# Redesigning a Minibinder Against a *Phocaeicola vulgatus* Lipoprotein

The target is a lipoprotein from *Phocaeicola vulgatus*, and the binder is a small protein of 84 residues.

Target sequence: MATTLSGGKEFFILFDRDFKEIKRFGNHPVRGMTTEANDFMQLQGEMVSYKNSFYFASRFFGYLCRYDISDEEDVTLKWEKMLVEPVCNVYEANLARKKNNLDGFYGLTANDKYVFVTYSGELCYKAFENYSACTPKTLLGFSIDGELVGKYALEHQSMSVLLSQYTPQLYLLNCESECNVEIFEMDDILKAKL

Starting binder sequence: MKARRVDLRKDPDSPEVKRIRAEFAERAEQMQEEKQAIAEALKEALGAERATVRENPIRVDLADGTRYFVFERSYELIRKLARA

Co-folded model of the target and the binder:
Amino acid sequence: MATTLSGGKEFFILFDRDFKEIKRFGNHPVRGMTTEANDFMQLQGEMVSYKNSFYFASRFFGYLCRYDISDEEDVTLKWEKMLVEPVCNVYEANLARKKNNLDGFYGLTANDKYVFVTYSGELCYKAFENYSACTPKTLLGFSIDGELVGKYALEHQSMSVLLSQYTPQLYLLNCESECNVEIFEMDDILKAKL
Amino acid sequence: MKARRVDLRKDPDSPEVKRIRAEFAERAEQMQEEKQAIAEALKEALGAERATVRENPIRVDLADGTRYFVFERSYELIRKLARA
Repeated sequence: MATTLSGGKEFFILFDRDFKEIKRFGNHPVRGMTTEANDFMQLQGEMVSYKNSFYFASRFFGYLCRYDISDEEDVTLKWEKMLVEPVCNVYEANLARKKNNLDGFYGLTANDKYVFVTYSGELCYKAFENYSACTPKTLLGFSIDGELVGKYALEHQSMSVLLSQYTPQLYLLNCESECNVEIFEMDDILKAKL
Repeated sequence: MKARRVDLRKDPDSPEVKRIRAEFAERAEQMQEEKQAIAEALKEALGAERATVRENPIRVDLADGTRYFVFERSYELIRKLARA
């Protein structure tokens, strides 16, 4: 899976096992973009594959989406979300966030039932002088069908989130202490939705 | 929602700490290997004779100044095995 395609109509490119292009797909997360938006920093995000599903979570905009890919020829948008409208200028080959844009997602993890992200929602200009100011304090969980299953305030800022492959646990890397991991039991997460 | 905190340095030999370290290390290793392969694949898809793979950040530069970046890497790539 490739990342953003500046100069293209589609936002994503699909490769096969031998890294040959199969097709291009996906809408740009910012409306009004043409085939010429080249500002790579503004369109970065996390990407995760799980079986036939592909997820993307934008770093600087609140865009999150799921595609399903069948037989490498059929790419289907299952759902997409824009938590808040992007505040930016789209100007020829450039995309520029305005200072009052809200930062998006830092971490993304998925399994057969859930998608979890760490979300910022902070004004992006705060990072100009304090690099960590926009690091997320919110964990969001969705079902694979895009239904919100939980929104949680984190005690500590976290950049990375990982669903364990071996246990019913979710790991968060704590930004405040070297080598600290916060472990949540999935049963506790699902019970706390109220 | 209640979380338990683990300091990976305090008990490095415990099975729990070893598993957590291994899961993150596996993701980081996969991410690094795939990043370079994706950049080369992009170069081919965009026209290899007019493209250059660069680092810091990993990207594909075209002769006309257009740049395609491989900043974000899935811990797993979406790939369909095209096997007949």

Every structure described here is a computer model, and every verdict on binding was computed from such models, not measured in a laboratory.

## Trial 1: tyrosine in place of Ile78

The first substitution put tyrosine in place of Ile78, in the binder's second helix. In the starting design, Ile78 made no steady contact with the target.

Predicted binding was improved, and the substitution was carried forward. The side chain of Tyr78 formed a hydrogen bond to the backbone of the target's Val161 and packed against the target's Leu162 and Leu173. The likely reason is that tyrosine offers both an aromatic ring for greasy neighbors and a hydroxyl for a polar one. The binder also shifted in its modelled pose, and its Arg5 lost a hydrogen bond to the target's His156 and a salt bridge with Glu182, so the gain came despite some losses.

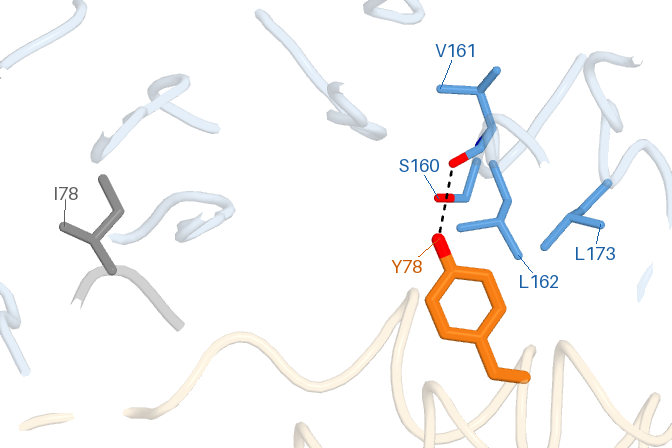
Tyrosine in place of the binder's Ile78, near the target's Ser160, Val161, Leu162 and Leu173; the old side chain is gray, the new one orange and the target's residues blue. These views use one predicted model apiece and draw its polar contacts as dashes; the discussion ignores those that don't recur across predictions.

## Trial 2: phenylalanine in place of Ser74

Ser74 lies in the same helix of the binder. In the best design so far it formed hydrogen bonds to the target's Glu46 and Ser160. The substitution placed phenylalanine there.

Predicted binding was essentially unchanged, and Ser74 was kept. Phe74 packed against the target's Glu46, Tyr106, Met159 and Ser160, but it could not form the serine's side-chain hydrogen bonds. Broader packing and lost polar contacts may simply have offset each other.

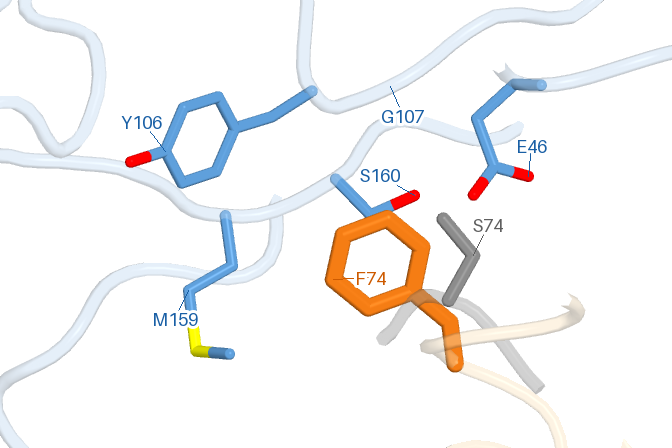
Phenylalanine in place of the binder's Ser74, with the target's Glu46, Tyr106, Gly107, Met159 and Ser160.

## Trial 3: tyrosine in place of Ala41, asparagine in place of Leu46, methionine in place of Phe69

Three substitutions were made together. Ala41, in the first helix, packed against the target's Phe15 and Phe19. Leu46, in the same helix, lightly touched the target's Leu5 and Arg24. Phe69, on a strand, packed against the target's Phe40.

As a set, they were predicted to be harmless but brought no gain, so none was carried forward. Tyr41 kept only a slight contact with Phe15, Asn46 had no steady contact, and Met69 only grazed Phe40. The thinner contacts do not explain why the ranking held steady, and the trial cannot show what each substitution did alone.

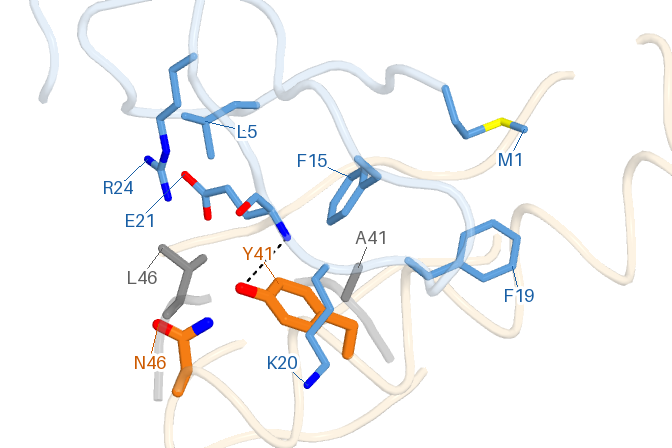
Tyrosine in place of the binder's Ala41 and asparagine in place of Leu46, near the target's Met1, Leu5, Phe15, Phe19, Lys20, Glu21 and Arg24.

## Trial 4: valine in place of Ala3, histidine in place of Asp7, alanine in place of Leu81

Again three binder positions changed at once. Ala3, near the start of the chain, packed against the target's Glu182 and Phe184. Asp7, on the first strand, made only light contacts with the target's Glu178, Cys179 and Asn180. Leu81, in the second helix, packed against the target's Leu173 and Cys179.

The calculation strongly disfavored this combination, and the best design so far stayed as it was. Val3 and His7 touched the same target residues as their predecessors, whereas Ala81 touched none steadily. The loss of leucine's greasy bulk may have contributed, but the whole pose shifted and no trial separated the three substitutions.

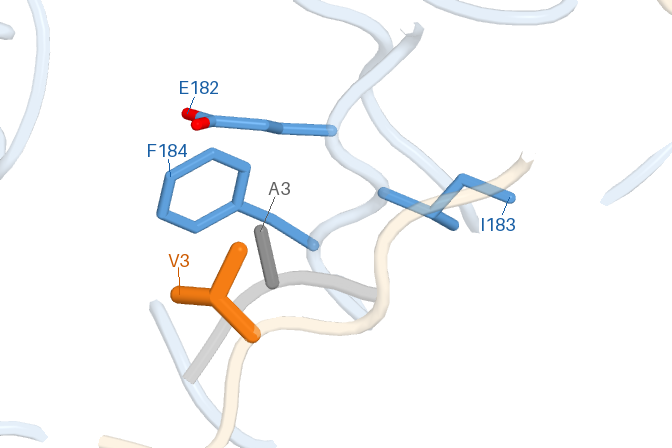
Valine in place of the binder's Ala3, beside the target's Glu182, Ile183 and Phe184.

## Trial 5: glycine in place of Arg19

Arg19 sits in the binder's first helix, where it packed against the target's Thr167. Glycine took its place.

The new design ranked lower, and Arg19 was retained. Gly19 had no steady contact with the target. With no side chain, glycine could not replace the arginine's packing, and it also tends to loosen helices; either effect could account for the result.

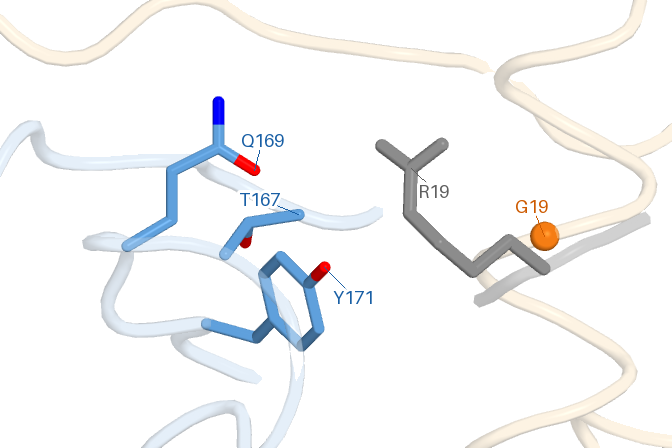
Glycine in place of the binder's Arg19, near the target's Thr167, Gln169 and Tyr171.

## Trial 6: arginine in place of Lys80

Lys80, in the second helix of the binder, lightly touched the target's Glu176 and Cys179. The substitution exchanged it for arginine, another positively charged residue.

This was predicted to be neither helpful nor harmful, and the lysine stayed. Arg80 made no steady contact. Elsewhere, the side chain of the binder's Tyr68 gained hydrogen bonds to the backbone of the target's Thr4 and Leu5, while the binder's Phe69 lost its packing on Phe40. The flat result probably reflects the similar charge of the two residues and the slight role of this position.

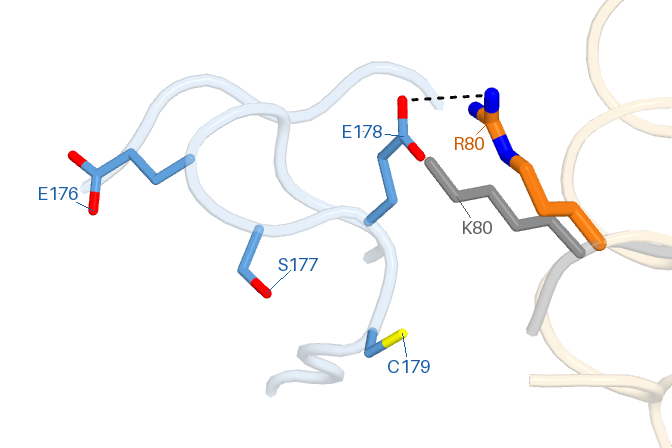
Arginine in place of the binder's Lys80, with the target's Glu176, Ser177, Glu178 and Cys179.

## Trial 7: asparagine in place of Arg27

Arg27 is in the middle of the binder's first helix. It made light contacts with the target's Val48 and Leu162. Asparagine, shorter and uncharged, replaced it.

The substitution was predicted to diminish binding by a large margin and was not carried forward. Asn27 did pack against Leu162, but the pose shifted. The binder's Glu26 lost its packing on the target's Tyr166, Ala37 lost Met1, and Ala41 lost Phe15. The loss of arginine's length and charge may have unsettled this helix's placement, though the local contacts alone do not explain so large a drop.

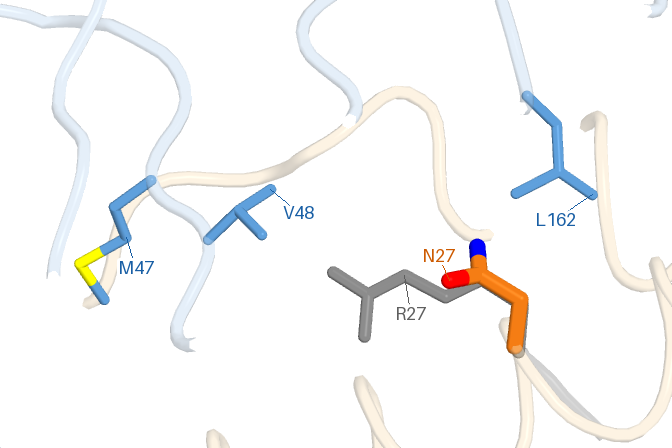
Asparagine in place of the binder's Arg27, near the target's Met47, Val48 and Leu162.

## Trial 8: isoleucine in place of Met31

Met31, also in the first helix, had no steady contact with the target. Isoleucine was substituted for it.

The calculation disfavored the change, and methionine remained. Ile31 made no steady contact either. The differences lay elsewhere: the binder's Ala37 lost its packing on the target's Met1, and Ala41 and Ala45 lost theirs on Phe15. An indirect effect of the altered side-chain shape is possible, but the contacts do not establish one.

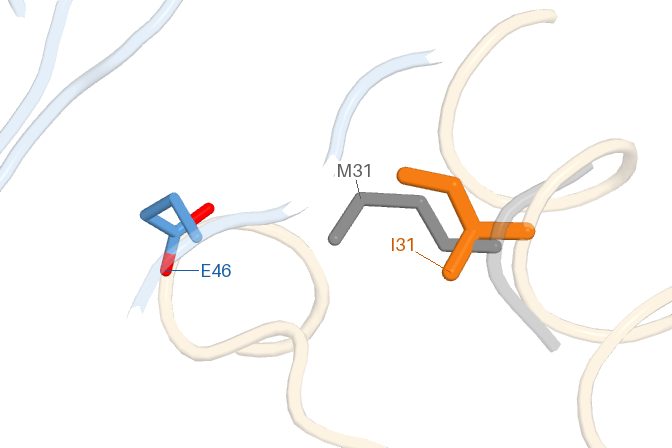
Isoleucine in place of the binder's Met31, with the target's Glu46.

## Trial 9: glutamine in place of Glu23

Glu23, in the first helix, formed side-chain hydrogen bonds to the target's Ser164 and to the backbone of Gln165. It also packed against Ser164 and Tyr166. Glutamine keeps the length of this side chain but removes its negative charge.

Predicted binding was unchanged, and Glu23 was kept. Gln23 preserved all those contacts and added a hydrogen bond to the target's Tyr171. This suggests that hydrogen-bonding ability matters more here than charge.

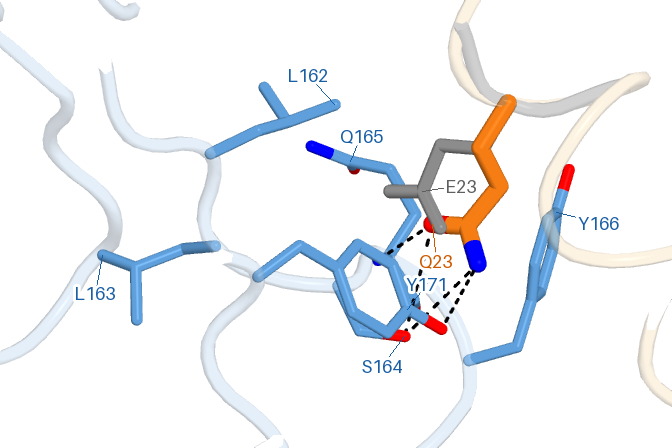
Glutamine in place of the binder's Glu23, with the target's Leu162, Leu163, Ser164, Gln165, Tyr166 and Tyr171.

## Trial 10: arginine in place of Ile38

Ile38, farther along the first helix, packed against the target's Met1 and Thr3. The substitution installed arginine, which is longer and positively charged.

The new design ranked higher and became the best design so far. Arg38 packed against the target's Met47 instead. Meanwhile, the binder's Leu42 and Ala45 lost packing on Phe15. Arginine's greater reach may explain the new contact, but the contacts as a whole do not explain the improvement.

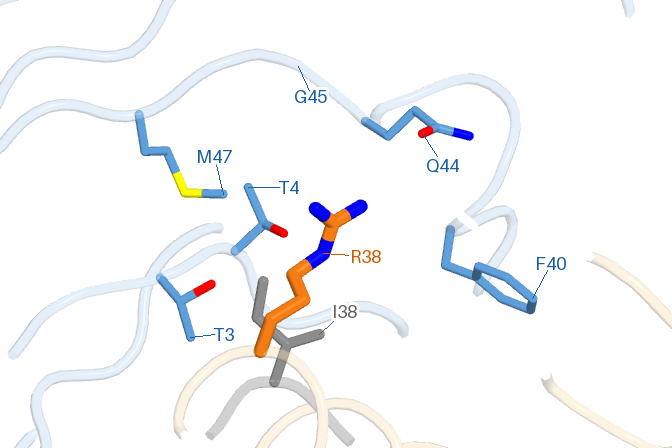
Arginine in place of the binder's Ile38, near the target's Thr3, Thr4, Phe40, Gln44, Gly45 and Met47.

## Trial 11: methionine in place of Arg9

Arg9 lies in a loop of the binder and packed against the target's Cys179. Methionine replaced it, removing the positive charge.

The two versions ranked about level, and Arg9 was retained. Met9 also packed against Cys179. That shared contact is a plausible reason for the unchanged prediction, with the charge apparently adding little.

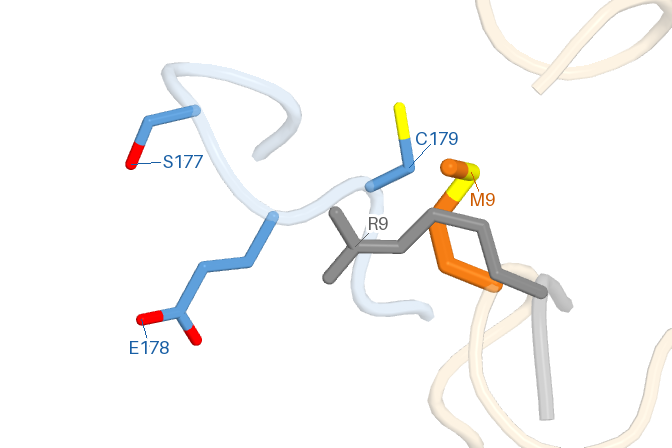
Methionine in place of the binder's Arg9, beside the target's Ser177, Glu178 and Cys179.

## Trial 12: arginine in place of Ala22, aspartate in place of Glu23, alanine in place of Glu40

All three substitutions fell in the binder's first helix. Ala22 had no steady target contact. Glu23 formed hydrogen bonds to the target's Ser164, Tyr171 and the backbone of Gln165, and packed against Ser164 and Tyr166. Glu40 packed against the target's Phe15 and Phe19.

Together they were predicted to boost binding, and all three were carried forward. Arg22 packed against Tyr166. Asp23 kept its predecessor's hydrogen bonds and also packed against Tyr171, while Ala40 kept only Phe15. The added contacts around Tyr166 and Tyr171 may have helped, but the credit cannot be divided among the three.

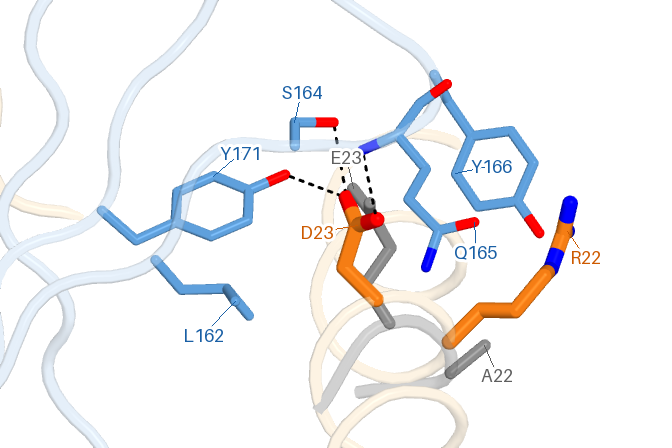
Aspartate in place of the binder's Glu23 and arginine in place of Ala22, with the target's Leu162, Ser164, Gln165, Tyr166 and Tyr171.

## Trial 13: tyrosine in place of Arg50

Arg50, in a binder loop, just grazed the target's Asn38. Tyrosine took its place, exchanging a positive charge for an aromatic ring.

Predicted binding was greatly reduced, and the substitution was left out. Tyr50 had no steady contact, and the pose shifted. The binder's Gln36 lost its packing on the target's Phe19, and Arg38 lost a hydrogen bond to Thr4. The original contact was too slight to explain such a large effect.

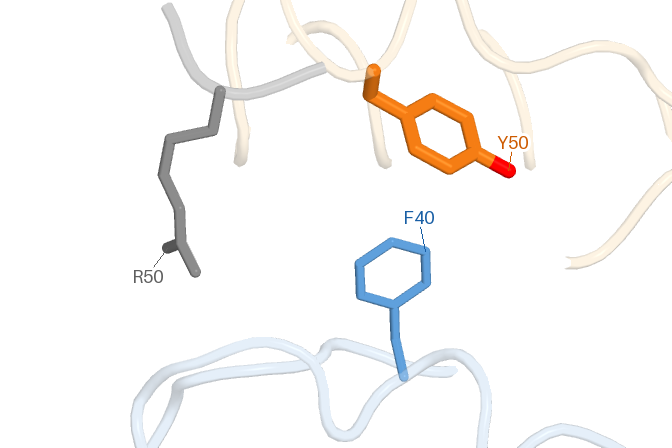
Tyrosine in place of the binder's Arg50, with the target's Phe40.

## Trial 14: lysine in place of Glu26

Glu26, in the first helix, formed a hydrogen bond to the target's Tyr166 and packed against it. Lysine reversed the charge at this position.

The design ranked lower, and Glu26 stayed. Lys26 only brushed the target's Gln165 and Tyr166. Losing the hydrogen bond and most of the packing on Tyr166 is the likeliest local cause, although contacts from the binder's second helix weakened too.

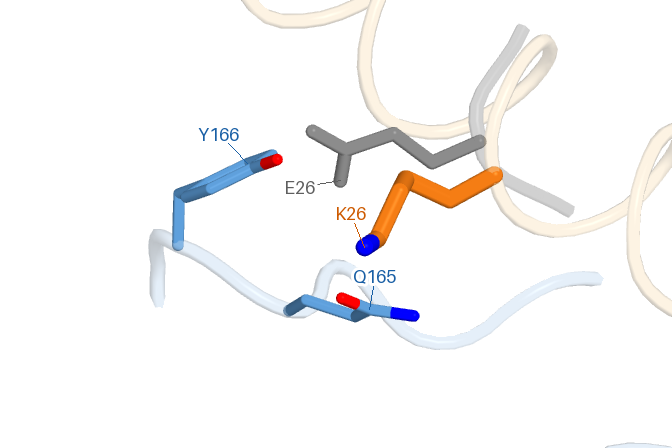
Lysine in place of the binder's Glu26, near the target's Gln165 and Tyr166.

## Trial 15: phenylalanine in place of Glu44

Glu44, toward the end of the first helix, formed a salt bridge with the target's Arg24 while lying close to the like-charged Glu21. Phenylalanine replaced it.

The substitution was predicted to be harmful and was not carried forward. Phe44 packed against the target's Ile13, Glu21 and Arg24. That packing apparently did not make up for the lost salt bridge, even though the unfavorable closeness to Glu21's charge was also relieved.

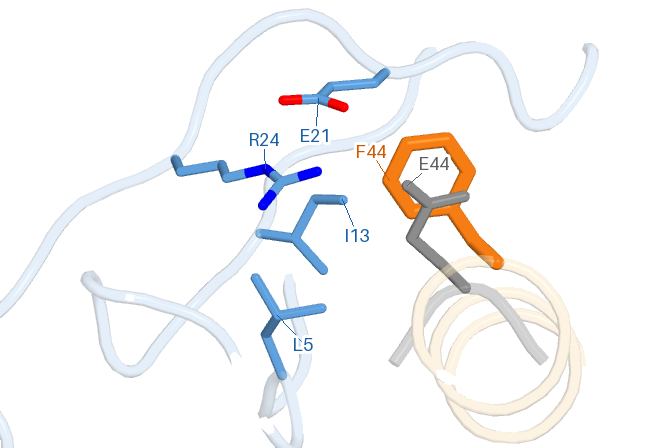
Phenylalanine in place of the binder's Glu44, with the target's Leu5, Ile13, Glu21 and Arg24.

## The final design

The overall best was the design from Trial 12, combining Tyr78, Arg38, Arg22, Asp23 and Ala40. It ranked far higher than the starting design, and its modelled interface was confident.

Final binder sequence: MKARRVDLRKDPDSPEVKRIRRDFAERAEQMQEEKQARAAALKEALGAERATVRENPIRVDLADGTRYFVFERSYELYRKLARA

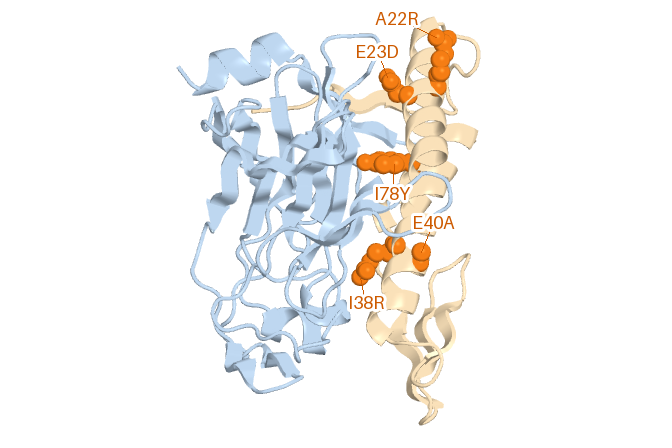
The whole final complex, with the target pale blue, the binder pale orange and the side chains that differ from the start shown as orange spheres.

## What this target wants from a binder

The predictions favor a binder that meets the target with a strand and two helices. On the strand side, the backbones of the binder's Arg4, Val6 and Leu8 pair with those of the target's Ile183, Val181 and Cys179. These three positions were never varied, so their importance is inferred from the model alone.

Along the first helix, the predictions favor polar side chains facing the target's Ser164, Gln165, Tyr166 and Tyr171. Position 23 needs a hydrogen-bonding group: glutamate and glutamine ranked level, and aspartate did well within a combined change. Glutamate is preferred to lysine at position 26, and arginine to glycine at position 19. Arginine at position 22 looks promising, but its benefit was never isolated.

Farther along, arginine is favored over asparagine at position 27 and over isoleucine at position 38. Glutamate at position 44 suits the target's Arg24 better than phenylalanine does. Small residues at positions 40 and 41 can pack against the target's Phe15, although neither was tested alone.

In the second helix, position 78 favors tyrosine, which serves both the greasy Leu162 and Leu173 and the polar backbone of Val161. Leucine at position 81 is worth keeping as a precaution, since its loss was part of a strongly disfavored combination. Position 74 accepts serine or phenylalanine, position 80 lysine or arginine, and position 9 arginine or methionine, with little predicted difference.

The main things to avoid are giving up a charged or hydrogen-bonding partner for bulk alone, and assuming that a residue with little contact is free to change. Replacing Arg50 or Met31 was predicted to be harmful although neither had more than a slight contact with the target.